# Mutating an antibody Fv against an Enterobacterales fimbrial biogenesis chaperone

The target was a fimbrial biogenesis chaperone from Enterobacterales, possibly a single domain of it: MFAPSLSDDLPVNHAKELSWSKNGNQIIVKNPSAFYINFMFIKVNGQSIVMKDKNFVAPFSSASYSLPAGGGGKVEWKIINDMGGQSDLYQSSL

The starting Fv, numbered sequentially along each chain, was: VH: EVQLAESGGGLVQPGGSLRLSCAASGFTFSDYAMHWVRQVTGNGLEWVSTIYPDGSTSYSDSVKGRFTVSRENAKNALFLQINGLRAGDTAVYYCARGLAEPVPIMALWGRGTLVTVSS VL: DIQMTQSPSSLSASLGDRVTITCRASQTILLFLNWYQQKPGKAPKLLIYGARLLEIGVPSRFSGSGSGTDFTLTISSLQPEDFATYYCQQFDTLTSYTFGQGTRLEIK

Modelled complex:
């Protein structure tokens, strides 16, 4: 009997595709995927971003957050996967 | 059935005004970004304006200052006030809705309404 | 506004041909690009969204590719009903949703 591999796409498969940039005192994330990306956390230079009720970015959309003291540099994030757990850690430069 | 129907086009003189309407049905209108796109006969598509669920707006540079987009969510209606009309504004005007909430991809289009600007 | 430039402006092709149409953005738009088909006297129809995703009901002979600034729409085997004008459109920013100037496809 053949058991096929996981065949369909999931939000966790696109977490690394998020594009981060700085605009003034804000950090902008763009989601070029067809999935909601729900954040466990976002950190800039080790400091957590205050997301309040904006702990996600919609498909084909962007979100912005206040940049922590110390400015840009390294952004790190994890997402909440479809099973309610957390993803691997992802990182990017600003 | 999900539908968009434009109206309010017609013949106007340069410098005149019109108010275009788009009646929406079959979906929760207040949840979607709505768009106006126009097309000069035999020419390409030009995005005109967008109004978002929170009421914020954006406009192409070619119409900024002359056109005003608005919505009445209780009536499932989108509007475009078009002022200071010029010959270059002669076009079929389409309204469009996003693919899905909150995705701002123009998936549903009306049939268009013709605006003709002539002296 | 982000400028979108399509190439070619028009082309003629034979049934069964593989046709490619390109679109270039004046700045990176990642994957925030759509392709539309428009037949004479009709409203535009969404074909491809997010650069590569096929809209429901669109034949699989249509495909999209590219990212950043350079994008391609491909029709793998041209059919009679594919006679139309094709438009790309960017949606990367809340301040604009600009279209390319269009590519008119005529069937020989």
């Amino acid at each position: 009997m053949f058991a096929p591999s996981l065949s369909d796409d999931l939000p966790v498969n696109h977490a690394k595709e998020l594009s981060w940039s700085k605009n003034g005192n804000q950090i902008i994330v763009k989601n070029p995927s067809a999935f909601y990306i729900n954040f466990m956390f976002i950190k800039v230079n080790g400091q957590s971003i205050v997301m309040k009720d904006k702990n996600f970015v919609a498909p084909f959309s962007s979100a912005s957050y206040s940049l922590p003291a110390g400015g840009g540099g390294k952004v790190e994030w994890k997402i909440i996967n479809d099973m309610g757990g957390q993803s691997d850690l992802y990182q990017s430069s600003l | 059935e999900v539908q968009l129907a434009e109206s309010g086009g017609g013949l106007v003189q340069p410098g005149g005004s019109l108010r275009l309407s788009c009646a929406a049905s079959g979906f929760t209108f207040s949840d979607y970004a709505m768009h106006w796109v126009r097309q000069v006969t035999g020419n390409g598509l030009e995005w005109v304006s967008t109004i978002y669920p929170d009421g914020s707006t954006s406009y192409s540079d070619s119409v900024k200052g002359r056109f005003t987009v608005s919505r009445e969510n209780a009536k499932n209606a989108l509007f475009l006030q078009i002022n200071g009309l010029r010959a270059g504004d002669t076009a079929v005007y389409y309204c469009a809705r996003g693919l899905a909430e909150p995705v701002p991809i123009m998936a549903l289009w009306g049939r268009g309404t013709l605006v003709t600007v002539s002296s | 506004d982000i400028q979108m430039t399509q190439s070619p402006s028009s082309l003629s092709a034979s049934l069964g041909d593989r046709v490619t149409i390109t679109c270039r953005a004046s700045q990176t738009i990642l994957l925030f690009l759509n392709w539309y088909q428009q037949k004479p006297g009709k409203a535009p129809k969404l074909l491809i969204y997010g650069a590569r995703l096929l809209e429901i009901g669109v034949p699989s002979r249509f495909s999209g590719s590219g990212s950043g600034t350079d994008f391609t729409l491909t029709i793998s085997s041209l059919q009679p009903e594919d006679f139309a004008t094709y438009y790309c459109q960017q949606f990367d920013t809340l301040t604009s949703y600009t279209f390319g100037q269009g590519t008119r496809l005529e069937i020989k």

All structures and binding effects here were predicted by computation, and none was measured.

## Heavy-chain P102G and light-chain T93P

Heavy-chain P102 in CDR-H3 only grazed target Y36 and A58, and light-chain T93 in CDR-L3 had no stable contact. With both mutated, predicted affinity rose, and this mutant became the parent.

G102 made no lasting contact, but P93 packed against target K30, S61 and S62, and light-chain L94 gained target I28. Proline may have stiffened CDR-L3 in a useful shape, although the glycine could also have contributed.

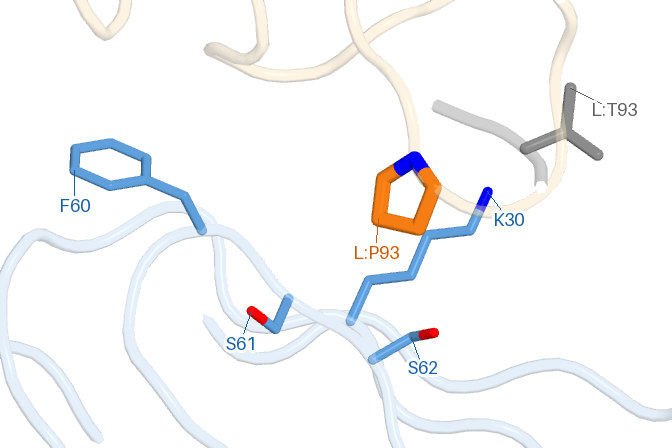
Light-chain T93P beside target K30, F60, S61 and S62, with the old side chain gray, the new one orange and the target blue. In every panel, a dashed line is a polar contact in that particular model; only those that persist from model to model count as bonds in the text.

## Heavy-chain L99P and light-chain G50S/F91Y

Heavy-chain L99 in CDR-H3 rested on target F2. Light-chain G50 in CDR-L2 brushed target F60, against which light-chain F91 in CDR-L3 packed. The mutant was predicted to bind far more weakly and was dropped.

It had no reliable pose. Added hydroxyls may have crowded target F60, or proline may have distorted CDR-H3.

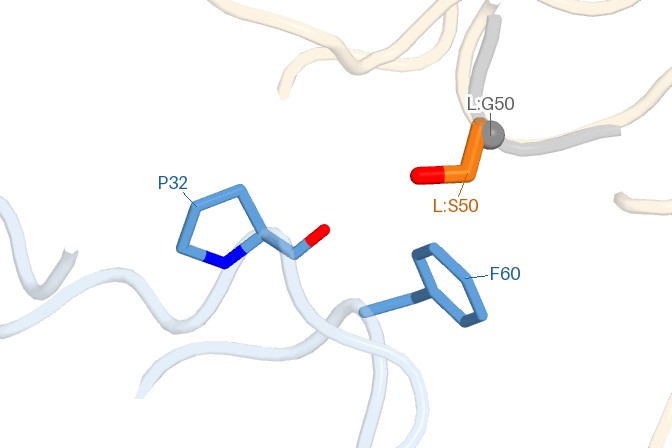
Light-chain G50S, placed on the parent's pose, near target P32 and F60.

## Light-chain L30Q/G50M/L94S

Light-chain L30 in CDR-L1 lay against target S19 and K30, G50 skimmed target F60, and L94 covered target I28. Predicted affinity fell steeply, so the parent stayed.

No convincing complex emerged. Trading two leucines for polar residues plausibly cost nonpolar packing, and methionine may not have fitted where glycine had been.

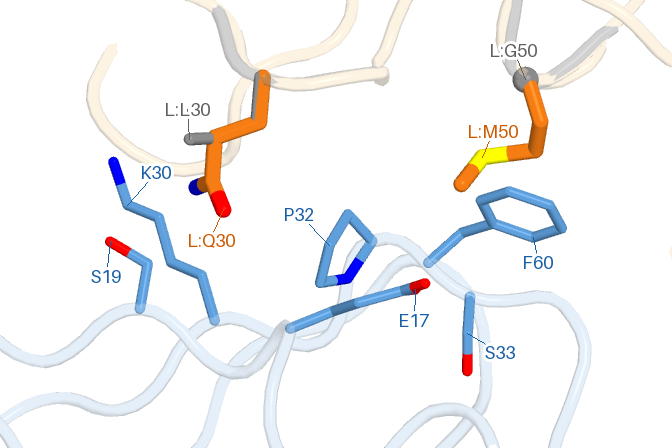
Light-chain L30Q/G50M, placed on the parent's pose, with target S19, K30, P32 and F60.

## Heavy-chain L99Y

The leucine that packed on target F2 was now mutated alone, to tyrosine. Predicted affinity was essentially unchanged, and the parent was kept.

Y99 found no steady partner, suggesting that the leucine's contact was worth little.

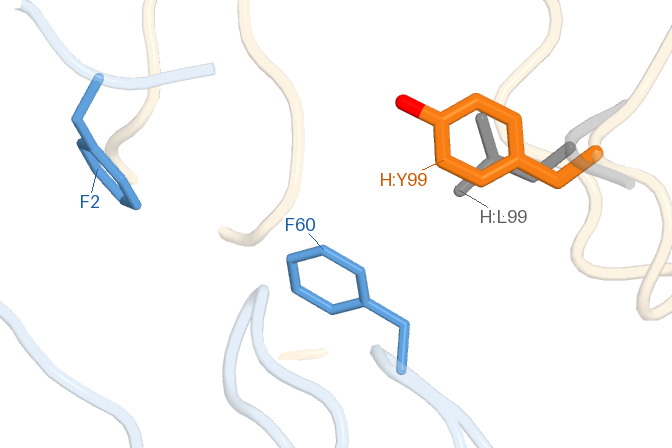
Heavy-chain L99Y with target F2 and F60.

## Light-chain F32W/P93H

Light-chain F32 in CDR-L1 nestled among target K30, N31, P32 and F60, while light-chain P93 met target K30, S61 and S62. This mutant was predicted to bind much more weakly and was set aside.

Its pose was uncertain. Both replacements were larger and may have overfilled neighboring sites.

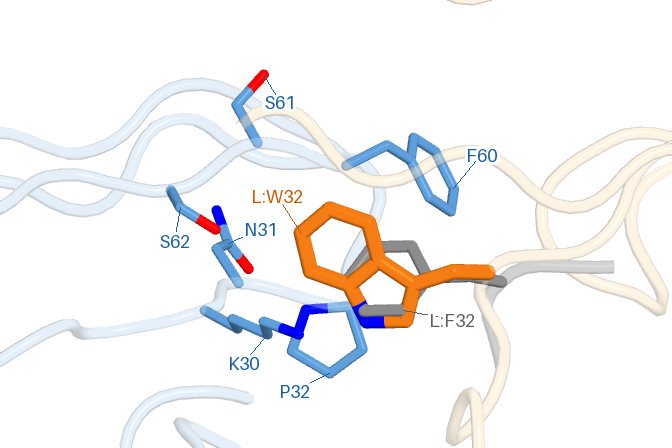
Light-chain F32W among target K30, N31, P32 and F60.

## Light-chain L31Y

Light-chain L31 in CDR-L1 packed on target P32. Tyrosine left predicted affinity about level and was not adopted.

Y31 lay on the same proline, so its larger ring apparently added nothing useful.

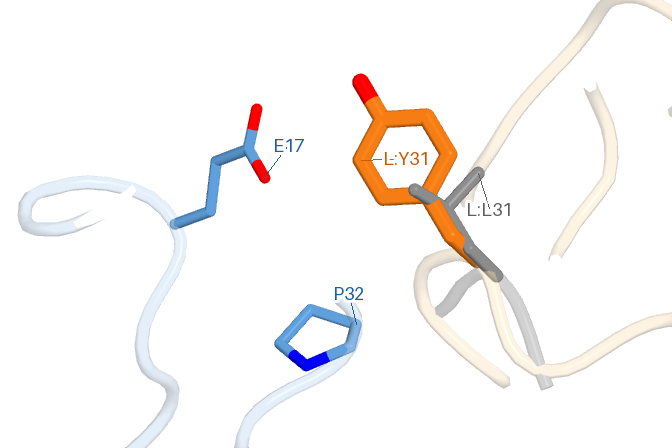
Light-chain L31Y beside target E17 and P32.

## Light-chain F32H

Here the phenylalanine among target K30, N31, P32 and F60 was the only residue mutated. Predicted affinity fell sharply, and the parent stood.

H32 retained only target F60. Heavy-chain V103 also lost target F60, and light-chain L30 lost target S19. The smaller, more polar ring probably filled this site poorly, loosening the surrounding interface.

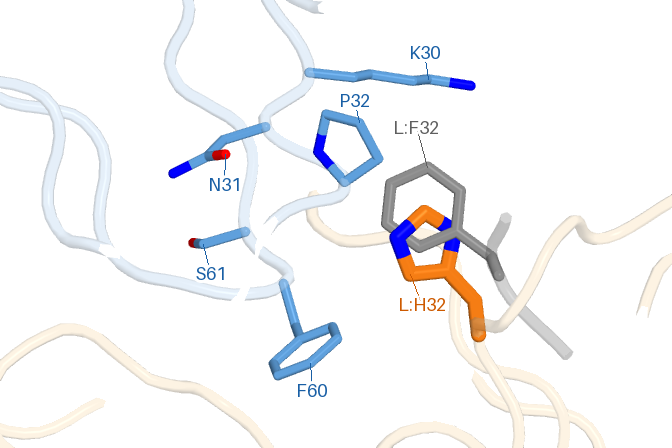
Light-chain F32H with target K30, N31, P32 and F60.

## Heavy-chain M106A

Heavy-chain M106 in CDR-H3 had no persistent contact with the target. The alanine mutant was predicted to bind more tightly and became the parent.

A106 made no contact either, but other residues rearranged. Heavy-chain A100 gained target F2, and heavy-chain V103 moved from target F60 to P59. Light-chain L94 picked up target K30, while light-chain L30 lost target S19 and K30. The effect was presumably indirect, with a smaller side chain letting CDR-H3 settle differently.

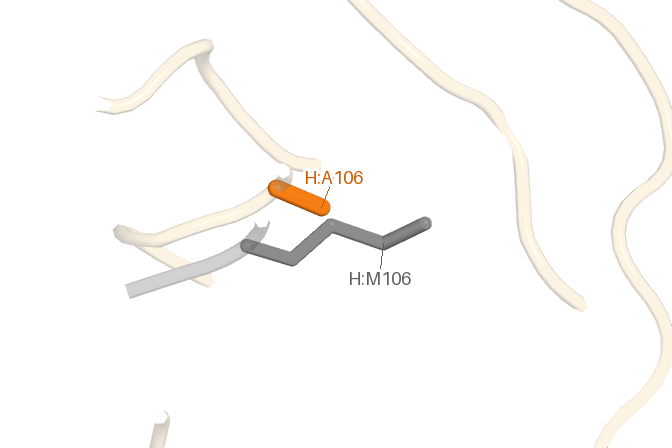
Heavy-chain M106A, with no target residue close enough to be drawn.

## Heavy-chain V103Y and light-chain F32I/F91S

Heavy-chain V103 in CDR-H3 sat on target F2 and P59. Light-chain F32 spanned target K30 to P32 and shared target F60 with light-chain F91. A large fall in predicted affinity followed, and the mutant was discarded.

It could not be placed with confidence. Removing both aromatic rings from target F60 was a likely cause, though the bulky tyrosine may also have interfered.

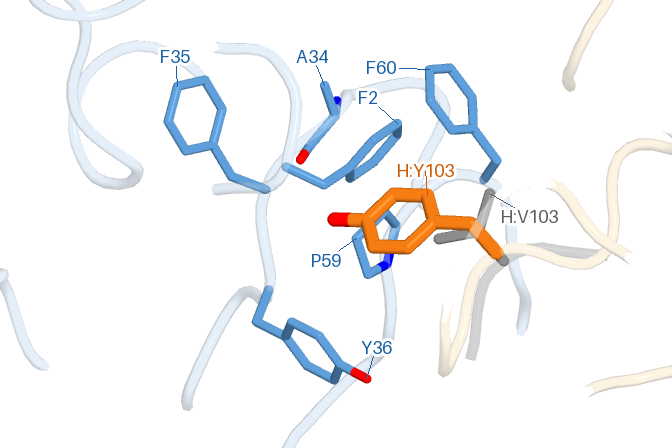
Heavy-chain V103Y, placed on the parent's pose, near target F2, Y36, P59 and F60.

## Light-chain D92H/P93A

In CDR-L3, light-chain D92 formed a salt bridge with target K30, and P93 packed on target K30, S61 and S62. The double mutant was predicted to bind far more weakly, leaving the parent in place.

No dependable pose was found. The lysine's counter-charge and the proline's rigidity went together, and either loss could have mattered.

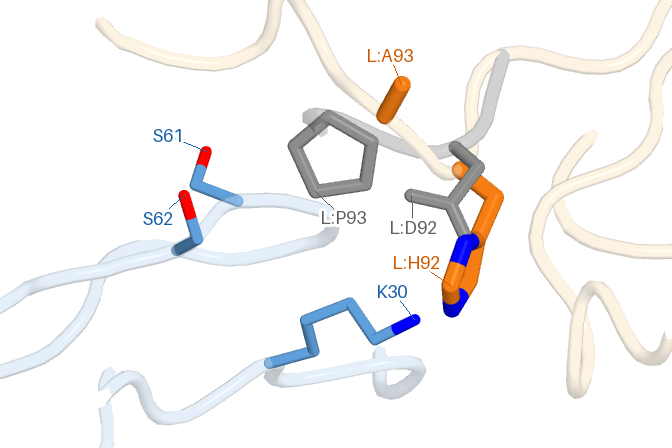
Light-chain D92H/P93A, placed on the parent's pose, with target K30, S61 and S62.

## Heavy-chain V103I

The valine on target F2 and P59 was lengthened by one carbon. Predicted affinity hardly moved, and the parent was retained.

I103 held target P59 but not F2, so the extra bulk seemed to offer no advantage alone.

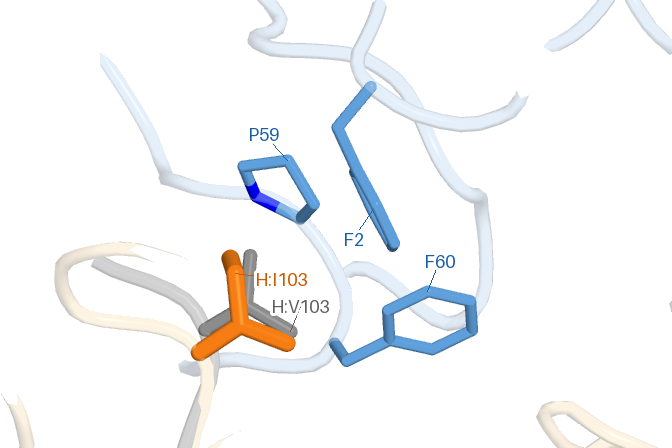
Heavy-chain V103I with target F2, P59 and F60.

## Heavy-chain V103I and light-chain L31K/S96P

Heavy-chain V103 packed on target F2 and P59, light-chain L31 now only grazed target P32, and light-chain S96 in CDR-L3 had no stable contact. Predicted affinity rose, and all three mutations passed into the new parent.

I103 kept both target F2 and P59, K31 lightly touched target E17 and P32, and P96 made no steady contact. Light-chain L30 regained target S19 and K30. Since V103I alone had been neutral, the gain probably needed at least one light-chain mutation. Lysine may have complemented the acidic E17, or proline may have braced CDR-L3.

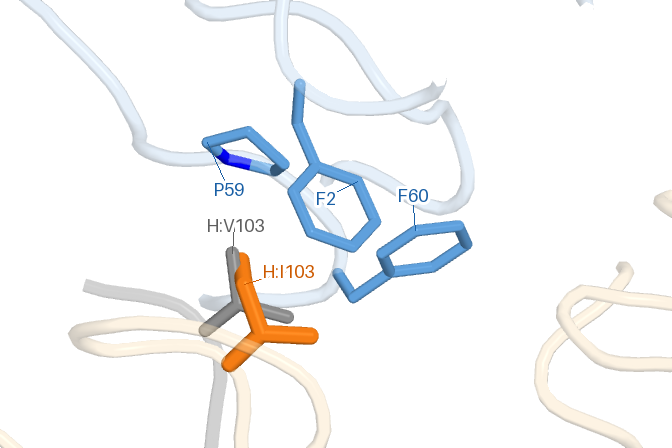
Heavy-chain V103I beside target F2, P59 and F60.

## Light-chain L30Q/K31R/P93D

Light-chain L30 packed on target S19, K30 and P32, light-chain K31 brushed target E17 and P32, and light-chain P93 lay on target K30 and S62. The mutant was predicted to bind much more weakly and was not kept.

Yet Q30 hydrogen-bonded to target S19, R31 formed a salt bridge with target E17, and D93 hydrogen-bonded to and packed on target S62. The heavy-chain G102 backbone also bonded to target S61, and light-chain L53 gained target F60. Polar bonds must repay the cost of displacing water, and these may not have offset the lost packing around target K30.

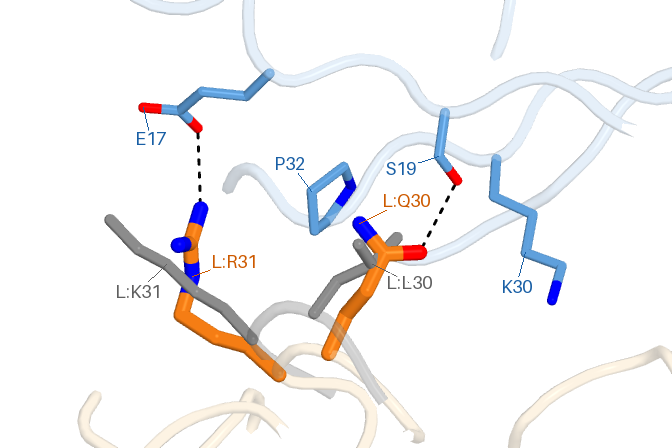
Light-chain L30Q/K31R with target E17, S19, K30 and P32.

## Light-chain Y97K

Light-chain Y97 in CDR-L3 had no regular partner on the target. With lysine, predicted affinity stayed about the same, as did the parent.

K97 likewise made no contact, which probably explained why so different a residue was tolerated.

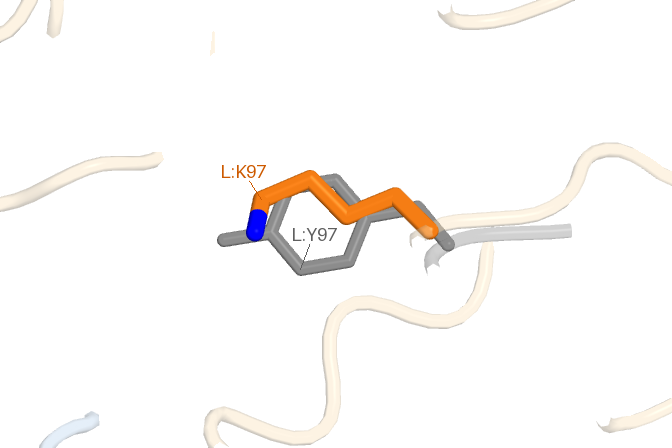
Light-chain Y97K, with no target residue near enough to be drawn.

## Heavy-chain S56T/A100G

Heavy-chain S56 in CDR-H2 made no steady contact, whereas A100 in CDR-H3 packed on target F2. The mutant was predicted to bind about as tightly as the parent, which was kept.

Neither new residue engaged the target, suggesting that the alanine's methyl group was dispensable.

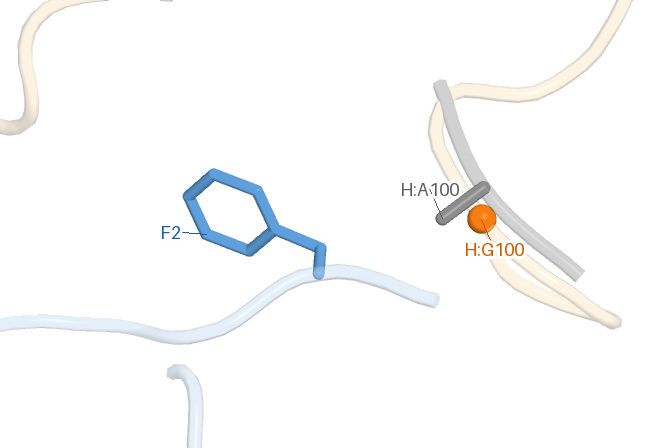
Heavy-chain A100G near target F2.

## Heavy-chain G102E and light-chain R52S

Heavy-chain G102 skimmed target S61, and light-chain R52 in CDR-L2 formed a salt bridge with target D9. Predicted affinity showed no clear change, and neither mutation was carried forward.

E102 hydrogen-bonded to target Y36, while S52 lost touch with the target. The gain and loss may have cancelled, or both may have been minor.

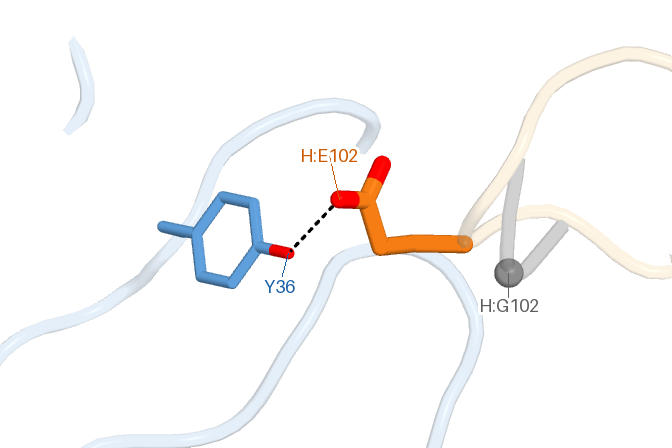
Heavy-chain G102E with target Y36.

## Heavy-chain A100G

The alanine against target F2 was mutated by itself. Predicted affinity held steady, and the parent remained.

G100 only grazed target F2, again implying that this contact contributed little.

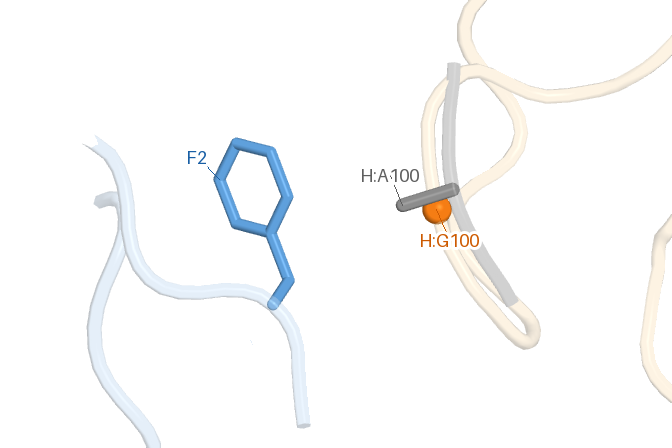
Heavy-chain A100G beside target F2.

## What the predictions favor

The best design carried heavy-chain P102G/V103I/M106A and light-chain L31K/T93P/S96P. It had a confidently modelled interface and was predicted to bind far more tightly than the starting Fv.

Its sequence was: VH: EVQLAESGGGLVQPGGSLRLSCAASGFTFSDYAMHWVRQVTGNGLEWVSTIYPDGSTSYSDSVKGRFTVSRENAKNALFLQINGLRAGDTAVYYCARGLAEGIPIAALWGRGTLVTVSS VL: DIQMTQSPSSLSASLGDRVTITCRASQTILKFLNWYQQKPGKAPKLLIYGARLLEIGVPSRFSGSGSGTDFTLTISSLQPEDFATYYCQQFDPLTPYTFGQGTRLEIK

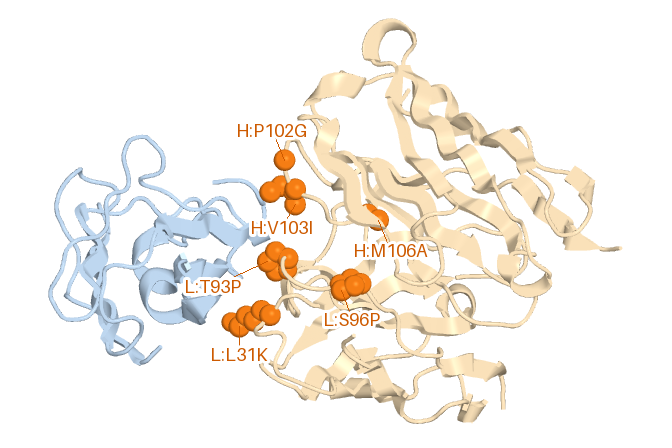
The final complex, with the target pale blue, the Fv pale orange and side chains differing from the start as orange spheres.

The predictions favor nonpolar packing around target F60 and K30. Light-chain F32 reached both and was the clearest requirement, since histidine alone greatly lowered predicted affinity. Light-chain F91 and the unmutated light-chain Y49 and heavy-chain I105 completed the cover over target F60.

Around target K30, the favored arrangement was light-chain L30 and L94 for packing, an acidic D92 for the salt bridge and a rigid P93. Every mutant that replaced one of these, or light-chain F91 or G50, had much lower predicted affinity, although each carried several mutations.

In CDR-H3, the predictions favor a small residue at position 106 and accept valine or isoleucine at 103, against target P59. Heavy-chain positions 99 and 100, by target F2, tolerated some change, as did light-chain 31 and 97. The predictions argue against stripping aromatic rings from target F60, crowding its surroundings, or trading the packing around target K30 for polar bonds.